User: The target is an EthD domain-containing protein from Winogradskyella, and the binder is a nanobody.

Target: MFKISVLYNNPENPSAFDAYYKEKHMPLVNQIEGLLNFELTRISSGPGGSPTDYYLLAELYFRDEEQMHESMGSPEGQATVDDLANFASAGVQIMVGKTVEW

Starting nanobody: QVQLVESGGGLVQAGGTLKLSCAASGSFDYIHSVAWYRQAPGKQRELVASILEFLSDYYADSVKGRFTISKDNAENTLYLRMNSLKPEDTAVYYCKARLIYRGRGHFYWGQGTQVTVSS

This is the structural model for those sequences.
């Protein structure tokens, strides 16, 4: 499988971030065709309970590289990417990878 | 009106080279994302190659190492260079592009150009 991981920095206003994500961003994500799975993880701490600069991890799963390009190259996929500017001003890191089975 | 028009298709012998062009015209600021699709007789349309902003360029396994996708915003054109052509590459090739106008993106398709590879 191919995966896009989106790691969000701590926002200036967490309540506004969460409200926007739930009410505006999630409906866009839900329109993406070919998405096998979507996971959201609230980041609570680093190792041993240490502070972290990160707030939320989103993970988008695709069957293969072709499906990832079809899905993210669609109007729905591009609308989701465009929407990051509306709520993720504190910054994001986007990582693309392939799941491995060793 | 915004249009994408393909050119550069035709009949070519196996092992040959073609360069497809897709010229974008009308009111827009720049070409953002691009793709080439193809459809062979009796088959479903398939993605051949694409350029997205945050992903590595994509090539279908059947064309890797032989085809090269590119875009040129100075010429408002996207390209597919096809080397070492095979009979199984015979298809109608379609360009697809996202064009940005005043900060908004819209998707457009070309009408297609026939590529025929004879043995």
């Amino acid at each position: 499988m191919f995966k896009i991981s989106v790691l969000y920095n701590n926002p200036e206003n967490p309540s506004a971030f969460d409200a926007y994500y739930k009410e505006k961003h999630m409906p866009l994500v839900n329109q993406i065709e070919g998405l096998l799975n979507f996971e959201l993880t609230r980041i609570s701490s680093g190792p041993g309970g240490s502070p972290t600069d990160y707030y939320l991890l989103a993970e988008l799963y695709f069957r293969d590289e072709e499906q990832m390009h079809e899905s993210m190259g669609s109007p729905e996929g591009q609308a989701t990417v465009d929407d990051l500017a509306n709520f993720a001003s504190a910054g994001v890191q986007i990582m693309v990878g392939k799941t491995v089975e060793w | 009106q915004v249009q994408l028009v393909e050119s550069g298709g035709g009949l070519v012998q196996a092992g040959g080279t073609l360069k497809l062009s897709c010229a974008a015209s009308g009111s827009f600021d720049y070409i953002h994302s691009v793709a080439w699709y193809r459809q062979a007789p009796g088959k479903q349309r398939e993605l051949v190659a694409s350029i997205l902003e945050f992903l590595s360029d994509y090539y279908a396994d059947s064309v890797k190492g032989r085809f090269t996708i590119s875009k040129d915003n100075a010429e408002n054109t996207l390209y597919l260079r096809m080397n070492s052509l095979k009979p199984e590459d015979t298809a109608v090739y379609y360009c697809k592009a996202r064009l940005i106008y005043r900060g908004r993106g819209h998707f457009y398709w070309g009408q297609g150009t026939q590529v025929t590879v004879s043995s």

Where is the site?

Reply: It covers the target's largely helical stretch from Glu65 to Leu84, plus strand residues Ile4, Ile94 and Val96. Numbering is sequential along each chain, not an antibody scheme. Every structure and binding outcome here comes from computation rather than experiment.

User: The first step is Leu52Ile, Leu55Tyr and Tyr58Arg, in the binder's CDR2. On the target, Leu52 touches His69, Met72 and Gly73; Leu55 touches Met68, His69 and Val96; and Tyr58 touches Glu65, Glu66 and His69. Do these mutations make a better binder?

Reply: No, a far worse one is predicted. No reliable pose emerges, so contacts cannot explain why.

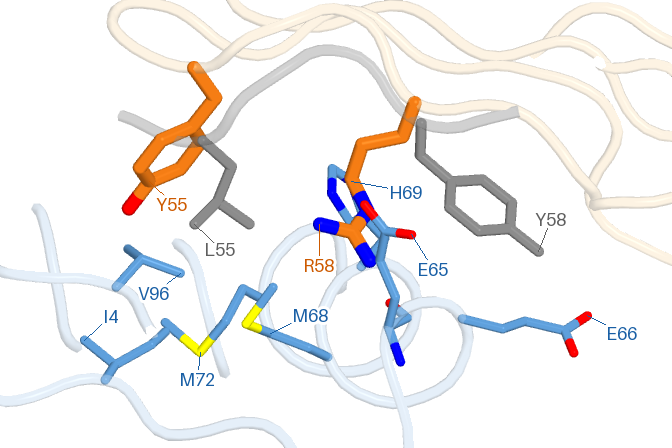
Leu55Tyr and Tyr58Arg overlaid on the baseline pose near target His69, with old side chains gray, new ones orange and target residues blue. Here and below, any dashes link polar atoms that lie close in one sampled model; the text follows the consensus of the predictions, so the two can differ.

User: Binder Ser50 hydrogen-bonds to target His69, while Glu53 and His106 have no steady contact. If Ser50Asp, Glu53Pro and His106Asp were the only differences, would binding remain the same?

Reply: No, it is predicted to increase, making this the baseline. Asp50 keeps the hydrogen bond and also presses against His69, though binder Tyr37 loses its packing with target Glu70. A carboxylate may suit the histidine, but no mutation is isolated.

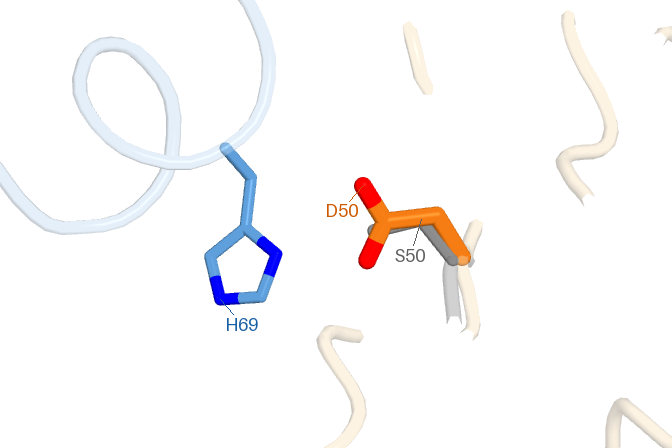
Ser50Asp beside target His69.

User: Binder Ser33 has no steady contact, Phe54 touches target Met72 and Val81, and Ser56's backbone hydrogen-bonds to target His69. Do Ser33Ala, Phe54Leu and Ser56Pro push affinity up or down?

Reply: Up, by prediction, and all three carry forward. On the target, Ala33 grazes Gln78, Leu54 meets Val81 and Ile94, and Pro56 rests on Val96. Binder Leu55 trades target Met68 for Ile4. Better hydrophobic coverage of the strands may explain the gain.

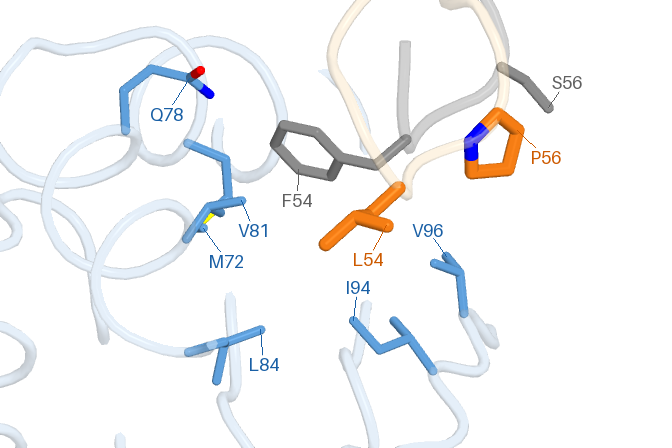
Phe54Leu and Ser56Pro with target Val81, Ile94 and Val96.

User: Binder Leu55 now touches target Ile4, His69 and Met72, Tyr58 lies against the helix, and Phe107 in CDR3 covers target Gly73, Ser74, Pro75 and Gln78. Say whether Leu55Gln, Tyr58Asn and Phe107Leu raise binding.

Reply: They don't; predicted binding falls sharply, with no dependable pose. Losing two rings and making a hydrophobic contact polar probably costs too much packing.

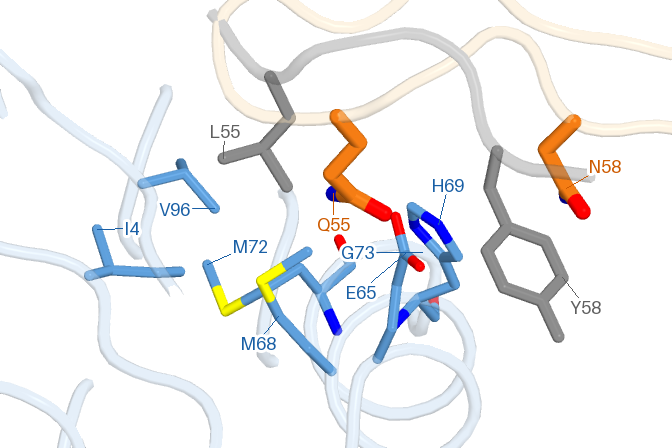
Leu55Gln and Tyr58Asn near target Ile4, Glu65 and His69.

User: Binder Leu52 and Tyr58 both touch target His69, and Pro56 touches target Val96. Do Leu52Val, Pro56Ser and Tyr58Pro improve the binder?

Reply: No, it is predicted to be far worse and cannot be placed confidently. Proline at 58 may distort the strand as well as remove the aromatic surface.

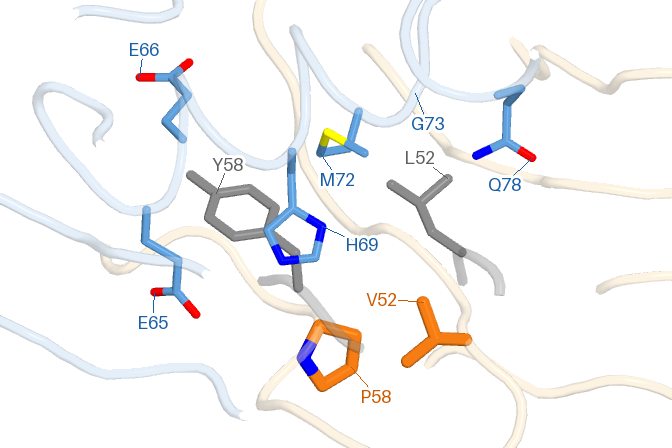
Leu52Val and Tyr58Pro overlaid on the baseline pose near target Glu65, His69 and Met72.

User: Binder His32 grazes target Gln78 and Asp82, Lys96 hydrogen-bonds to target Gly73's backbone, and Phe107 covers the patch around target Pro75. With His32Asn, Lys96Ser and Phe107Val, would binding stay the same?

Reply: No, it is expected to decrease. Asn32 only brushes Gln78, while Ser96 and Val107 make no steady contact, probably being too short to reach.

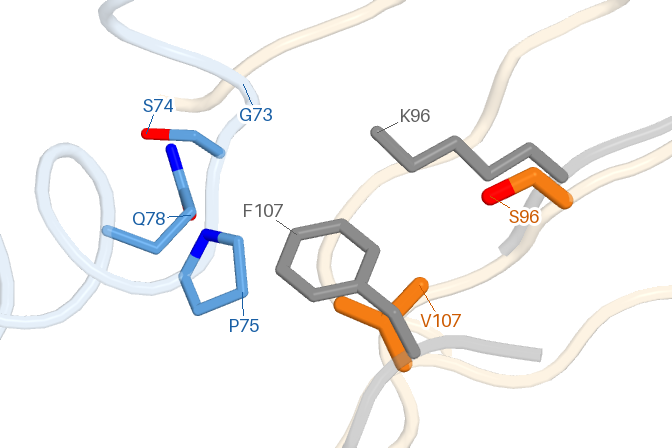
Phe107Val and Lys96Ser with target Gly73, Ser74, Pro75 and Gln78.

User: Binder Ala33 grazes target Gln78, Leu54 meets target Val81 and Ile94, and Tyr58 lies on the helix. Which way do Ala33Pro, Leu54Phe and Tyr58Thr push affinity?

Reply: Far down in the prediction, with no trustworthy pose. Phe54 is accommodated in the starting design, so the other two mutations seem likelier causes.

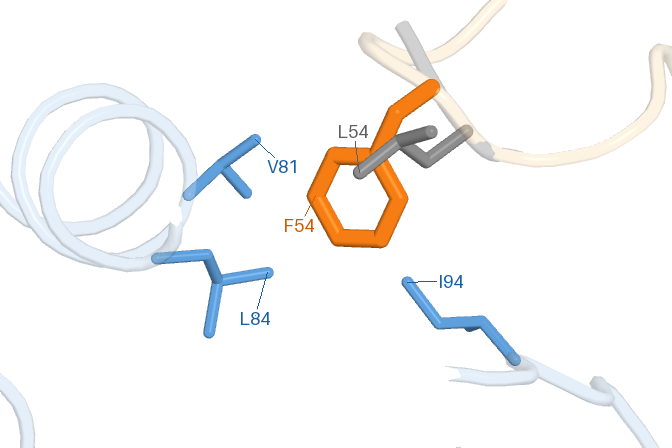
Leu54Phe near target Val81, Leu84 and Ile94.

User: Binder Arg98 lies against target Gln78 and forms a salt bridge with Asp82; Leu54 and Tyr58 sit as before. Say whether Leu54Ile, Tyr58Phe and Arg98Tyr raise binding.

Reply: They don't; they lower predicted binding. Ile54 and Phe58 keep the same partners, and Tyr98 still meets Gln78 but offers Asp82 only a hydrogen bond. The lost charge pairing is a plausible cost.

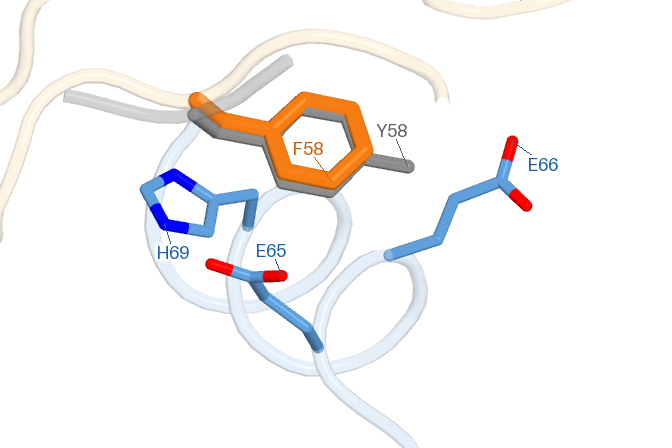
Tyr58Phe with target Glu65, Glu66 and His69.

User: Binder Tyr58, Arg98 and Phe107 contact target His69, Asp82 and Pro75 respectively, among others. Do Tyr58Lys, Arg98Ile and Phe107Tyr make a better binder?

Reply: No, a much worse one by prediction, without a reliable pose. Removing both the ring at 58 and the salt bridge may weaken opposite ends of the interface.

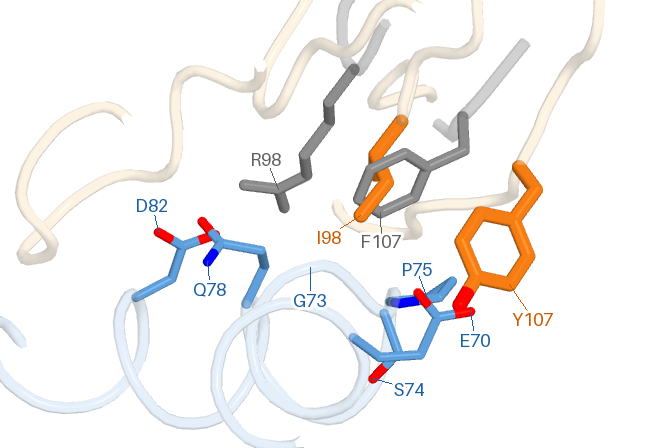
Phe107Tyr and Arg98Ile near target Pro75, Gln78 and Asp82.

User: Binder Asp50 bonds to target His69, Leu55 touches target Ile4, His69 and Met72, and Arg98 pairs with target Asp82. Would binding be unchanged by Asp50Ser, Leu55Tyr and Arg98Lys?

Reply: No, a large decrease is predicted. Ser50 keeps only the hydrogen bond, Tyr55 leaves His69 and adds target Met68 and Val96, and Lys98 retains the salt bridge. Binder Lys64 loses its bridge to target Glu65. The bulky tyrosine may shift the fit, though the contacts hardly explain so large a drop.

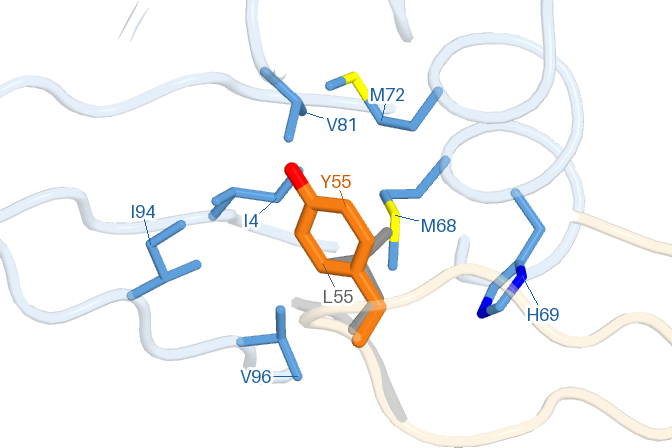
Leu55Tyr among target Ile4, Met68, Met72 and Val96.

User: Binder Leu52 touches target His69, Met72 and Gly73; Asp57 grazes that histidine and Tyr58 lies against it. Do Leu52Ile, Asp57Val and Tyr58Phe push affinity up or down?

Reply: Neither direction, it seems from the prediction, so the baseline stays. Ile52 loses Met72, Val57 brushes target Glu65, and Phe58 keeps the ring's contacts. Binder Leu54 loses its packing, perhaps offset by new contacts from Leu55 to target Met68 and Arg98 to target Gln78.

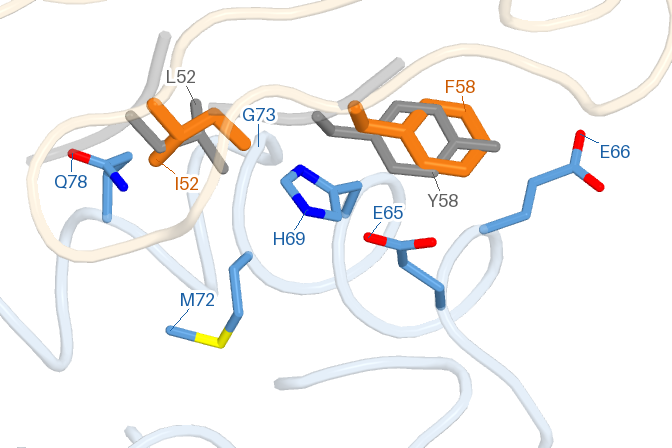
Leu52Ile and Tyr58Phe near target Glu65, His69 and Met72.

User: Binder Phe28 and Leu99 have no steady contact, and His32 only skims target Gln78 and Asp82. Say whether Phe28Ile, His32Ser and Leu99Ala raise binding.

Reply: They do in the prediction, and this becomes the baseline. None of the new residues touches the target steadily, but binder Ala33 now sits against Gln78. Smaller side chains may let the loops settle closer.

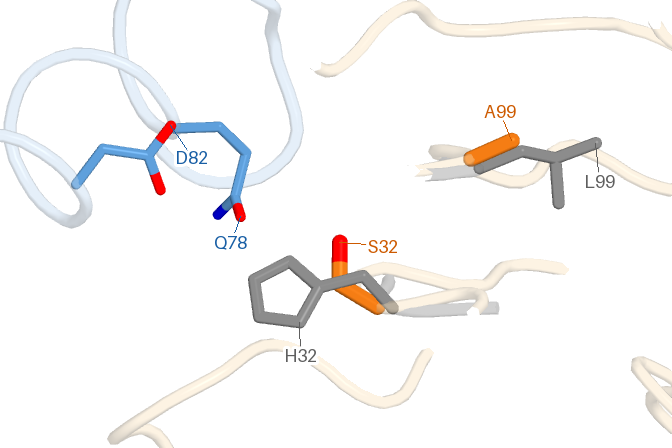
His32Ser and Leu99Ala with target Gln78 and Asp82.

User: Binder Leu54 meets target Val81 and Ile94, Pro56 meets target Val96, and Tyr58 spans target Glu65, Glu66 and His69. Do Leu54Val, Pro56Tyr and Tyr58Arg improve the binder?

Reply: No, it is predicted to be far worse. Val54 keeps its partners, Tyr56 moves to target Glu65, Met68 and His69, and Arg58 retains only His69. Binder Tyr37 loses target Glu70, suggesting that the framework is displaced.

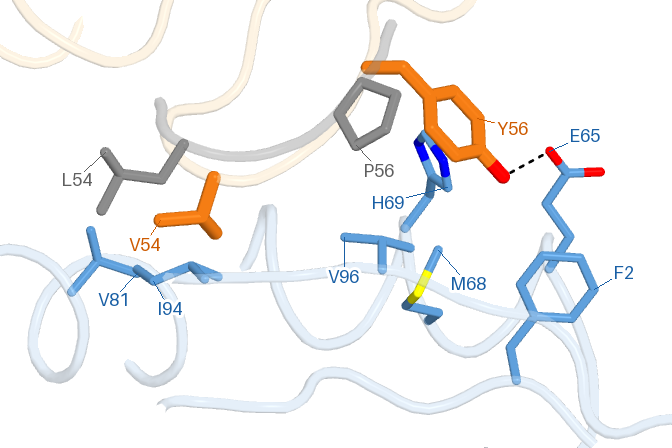
Pro56Tyr and Leu54Val near target Glu65, His69, Val81 and Ile94.

User: Binder Leu54 touches target Val81 and Ile94, while Arg98 and Phe107 share target Gln78. If Leu54Ile, Arg98Tyr and Phe107Ser were the only differences, would binding hold?

Reply: No, it is expected to decrease. Ile54 keeps both contacts, but Tyr98 again swaps the salt bridge with target Asp82 for a hydrogen bond, and Ser107 reaches only target Pro75. The CDR3 losses are the likelier cause.

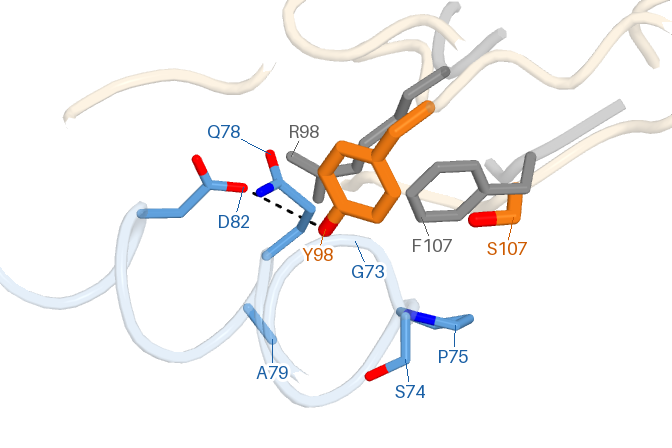
Phe107Ser and Arg98Tyr with target Pro75, Gln78 and Asp82.

User: Binder Leu52 and Tyr58 lie against target His69, and Pro56 against target Val96. Which way do Leu52Ser, Pro56Tyr and Tyr58Arg move affinity?

Reply: Steeply down, by prediction, with no convincing pose. Despite the target's nearby glutamates, a positive charge seems a poor substitute for the ring, though it never appears alone.

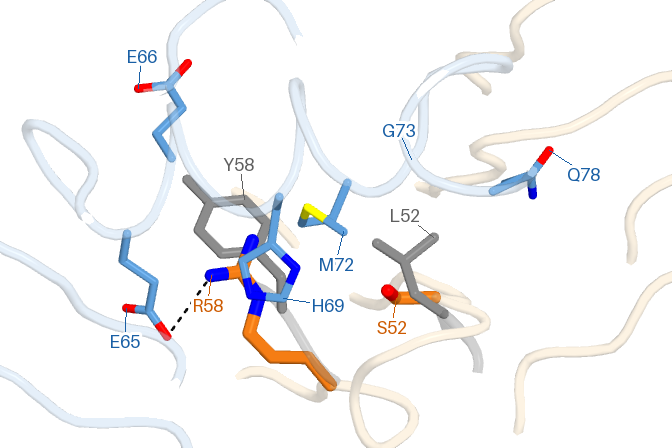
Tyr58Arg and Leu52Ser near target Glu65, Glu66 and His69.

User: Binder Ala33 rests on target Gln78, with Leu52 and Tyr58 still on the helix. Say whether Ala33Gly, Leu52Ile and Tyr58Phe raise binding.

Reply: They don't; predicted binding is far lower. Gly33 loses contact, Ile52 keeps only target Gly73, and Phe58 holds its partners. Binder Pro53 also loses Gln78. The earlier neutral step shares two of these mutations, which points toward glycine, although that step has Asp57Val and a different baseline.

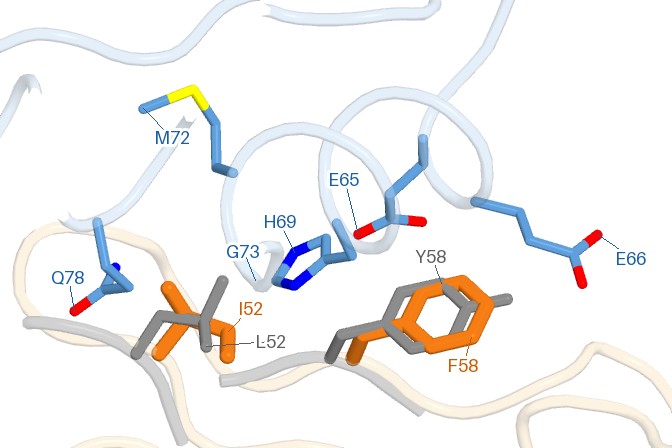
Tyr58Phe and Leu52Ile with target Glu65, His69 and Gly73.

User: Binder Ala33 and Pro53 touch target Gln78, and Asp50 engages target His69. Do Ala33Pro, Asp50Ser and Pro53Glu make a better binder?

Reply: No, a worse one is predicted. Pro33 keeps Gln78, Glu53 loses it, and Ser50 hydrogen-bonds to His69 without packing against it. Undoing two earlier mutations probably gives up useful contact.

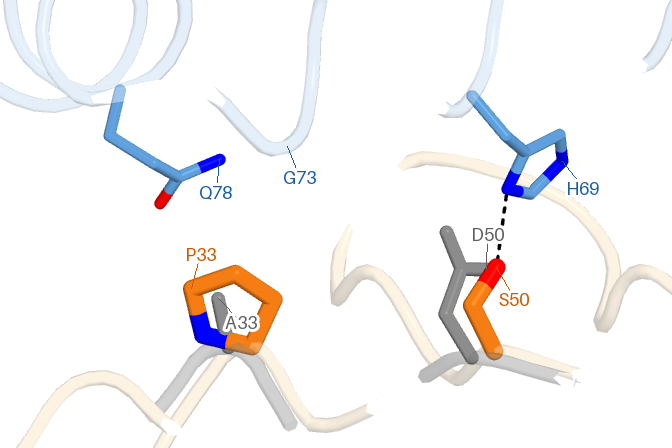
Ala33Pro and Asp50Ser near target His69 and Gln78.

User: Binder Leu52 and Phe107 both touch target Gly73, and Tyr58 touches target Glu65, Glu66 and His69. Would binding remain the same with Leu52Ala, Tyr58Phe and Phe107Ile?

Reply: No, it is predicted to fall greatly, leaving the pose uncertain. Phe58 preserves contacts in other steps, so reduced packing at 52 and 107 is the likelier reason.

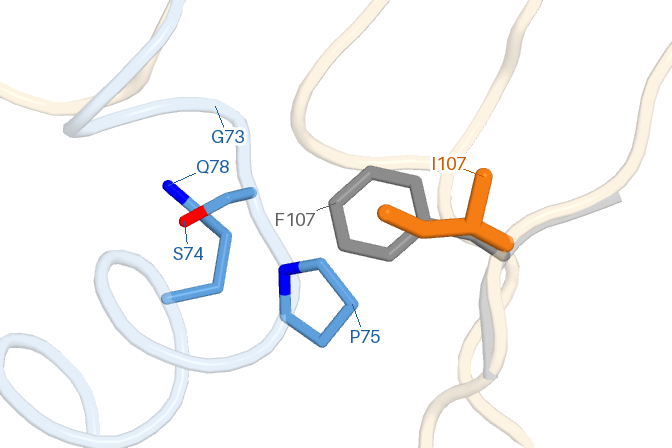
Phe107Ile beside target Gly73, Ser74, Pro75 and Gln78.

User: Binder Pro53 touches target Gln78, Pro56 target Val96, and Tyr58 the same three helix residues. Do Pro53Asn, Pro56Val and Tyr58Glu push affinity up or down?

Reply: Far down, as computed, and no reliable pose results. Glu58 may be repelled by target Glu65 and Glu66, and losing both prolines may loosen CDR2.

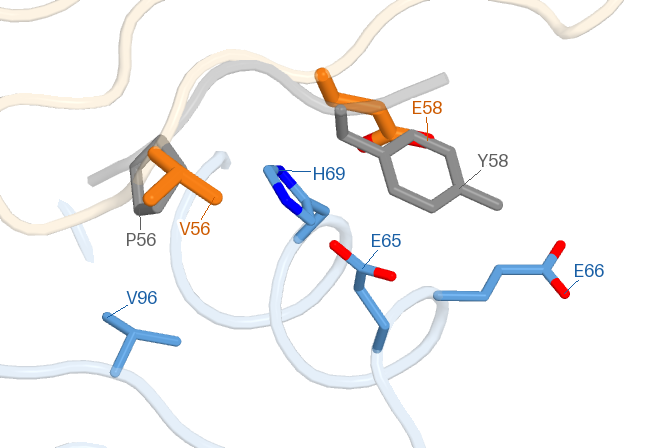
Tyr58Glu and Pro56Val near target Glu65, Glu66 and Val96.

User: Which design is best overall?

Reply: The current baseline, predicted to bind far better than the start. It carries Phe28Ile, His32Ser, Ser33Ala, Ser50Asp, Glu53Pro, Phe54Leu, Ser56Pro, Leu99Ala and His106Asp.

Its sequence: QVQLVESGGGLVQAGGTLKLSCAASGSIDYISAVAWYRQAPGKQRELVADILPLLPDYYADSVKGRFTISKDNAENTLYLRMNSLKPEDTAVYYCKARAIYRGRGDFYWGQGTQVTVSS

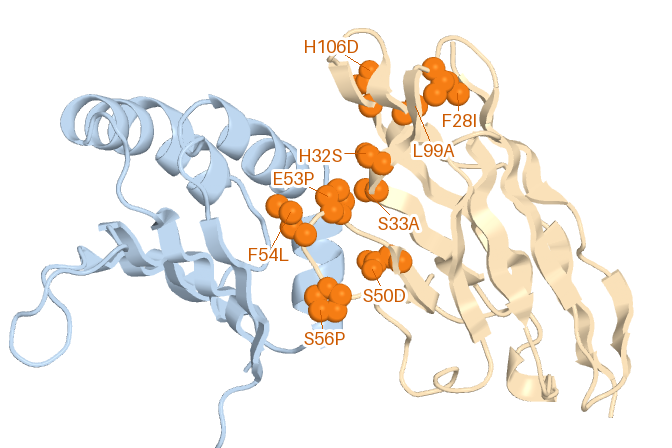
The whole final complex, with the target pale blue, the binder pale orange and side chains that differ from the start as orange spheres.

User: What does this target want from a binder?

Reply: The predictions favor a compact, hydrophobic CDR2: Leu52 against target His69, Met72 and Gly73, with Leu54, Leu55 and Pro56 reaching the target's strands. Target His69 is also met by binder Asp50 and an aromatic ring at 58, and target Gln78 by binder Ala33 and Pro53.

In CDR3, they favor Lys96 reaching target Gly73's backbone, Arg98 pairing with target Asp82, and Phe107 covering the patch around target Pro75. From the framework, Tyr37 and Leu47 meet target Glu70, and Lys64 pairs with target Glu65.

Because the mutations come in groups, each preference is an inference. The clearest thing to avoid is a nonaromatic residue at binder position 58, since every step with one is predicted to be far worse. The predictions also disfavor designs that shrink Leu52 or Phe107, put tyrosine or glutamine at 55, or remove the positive charge at 98.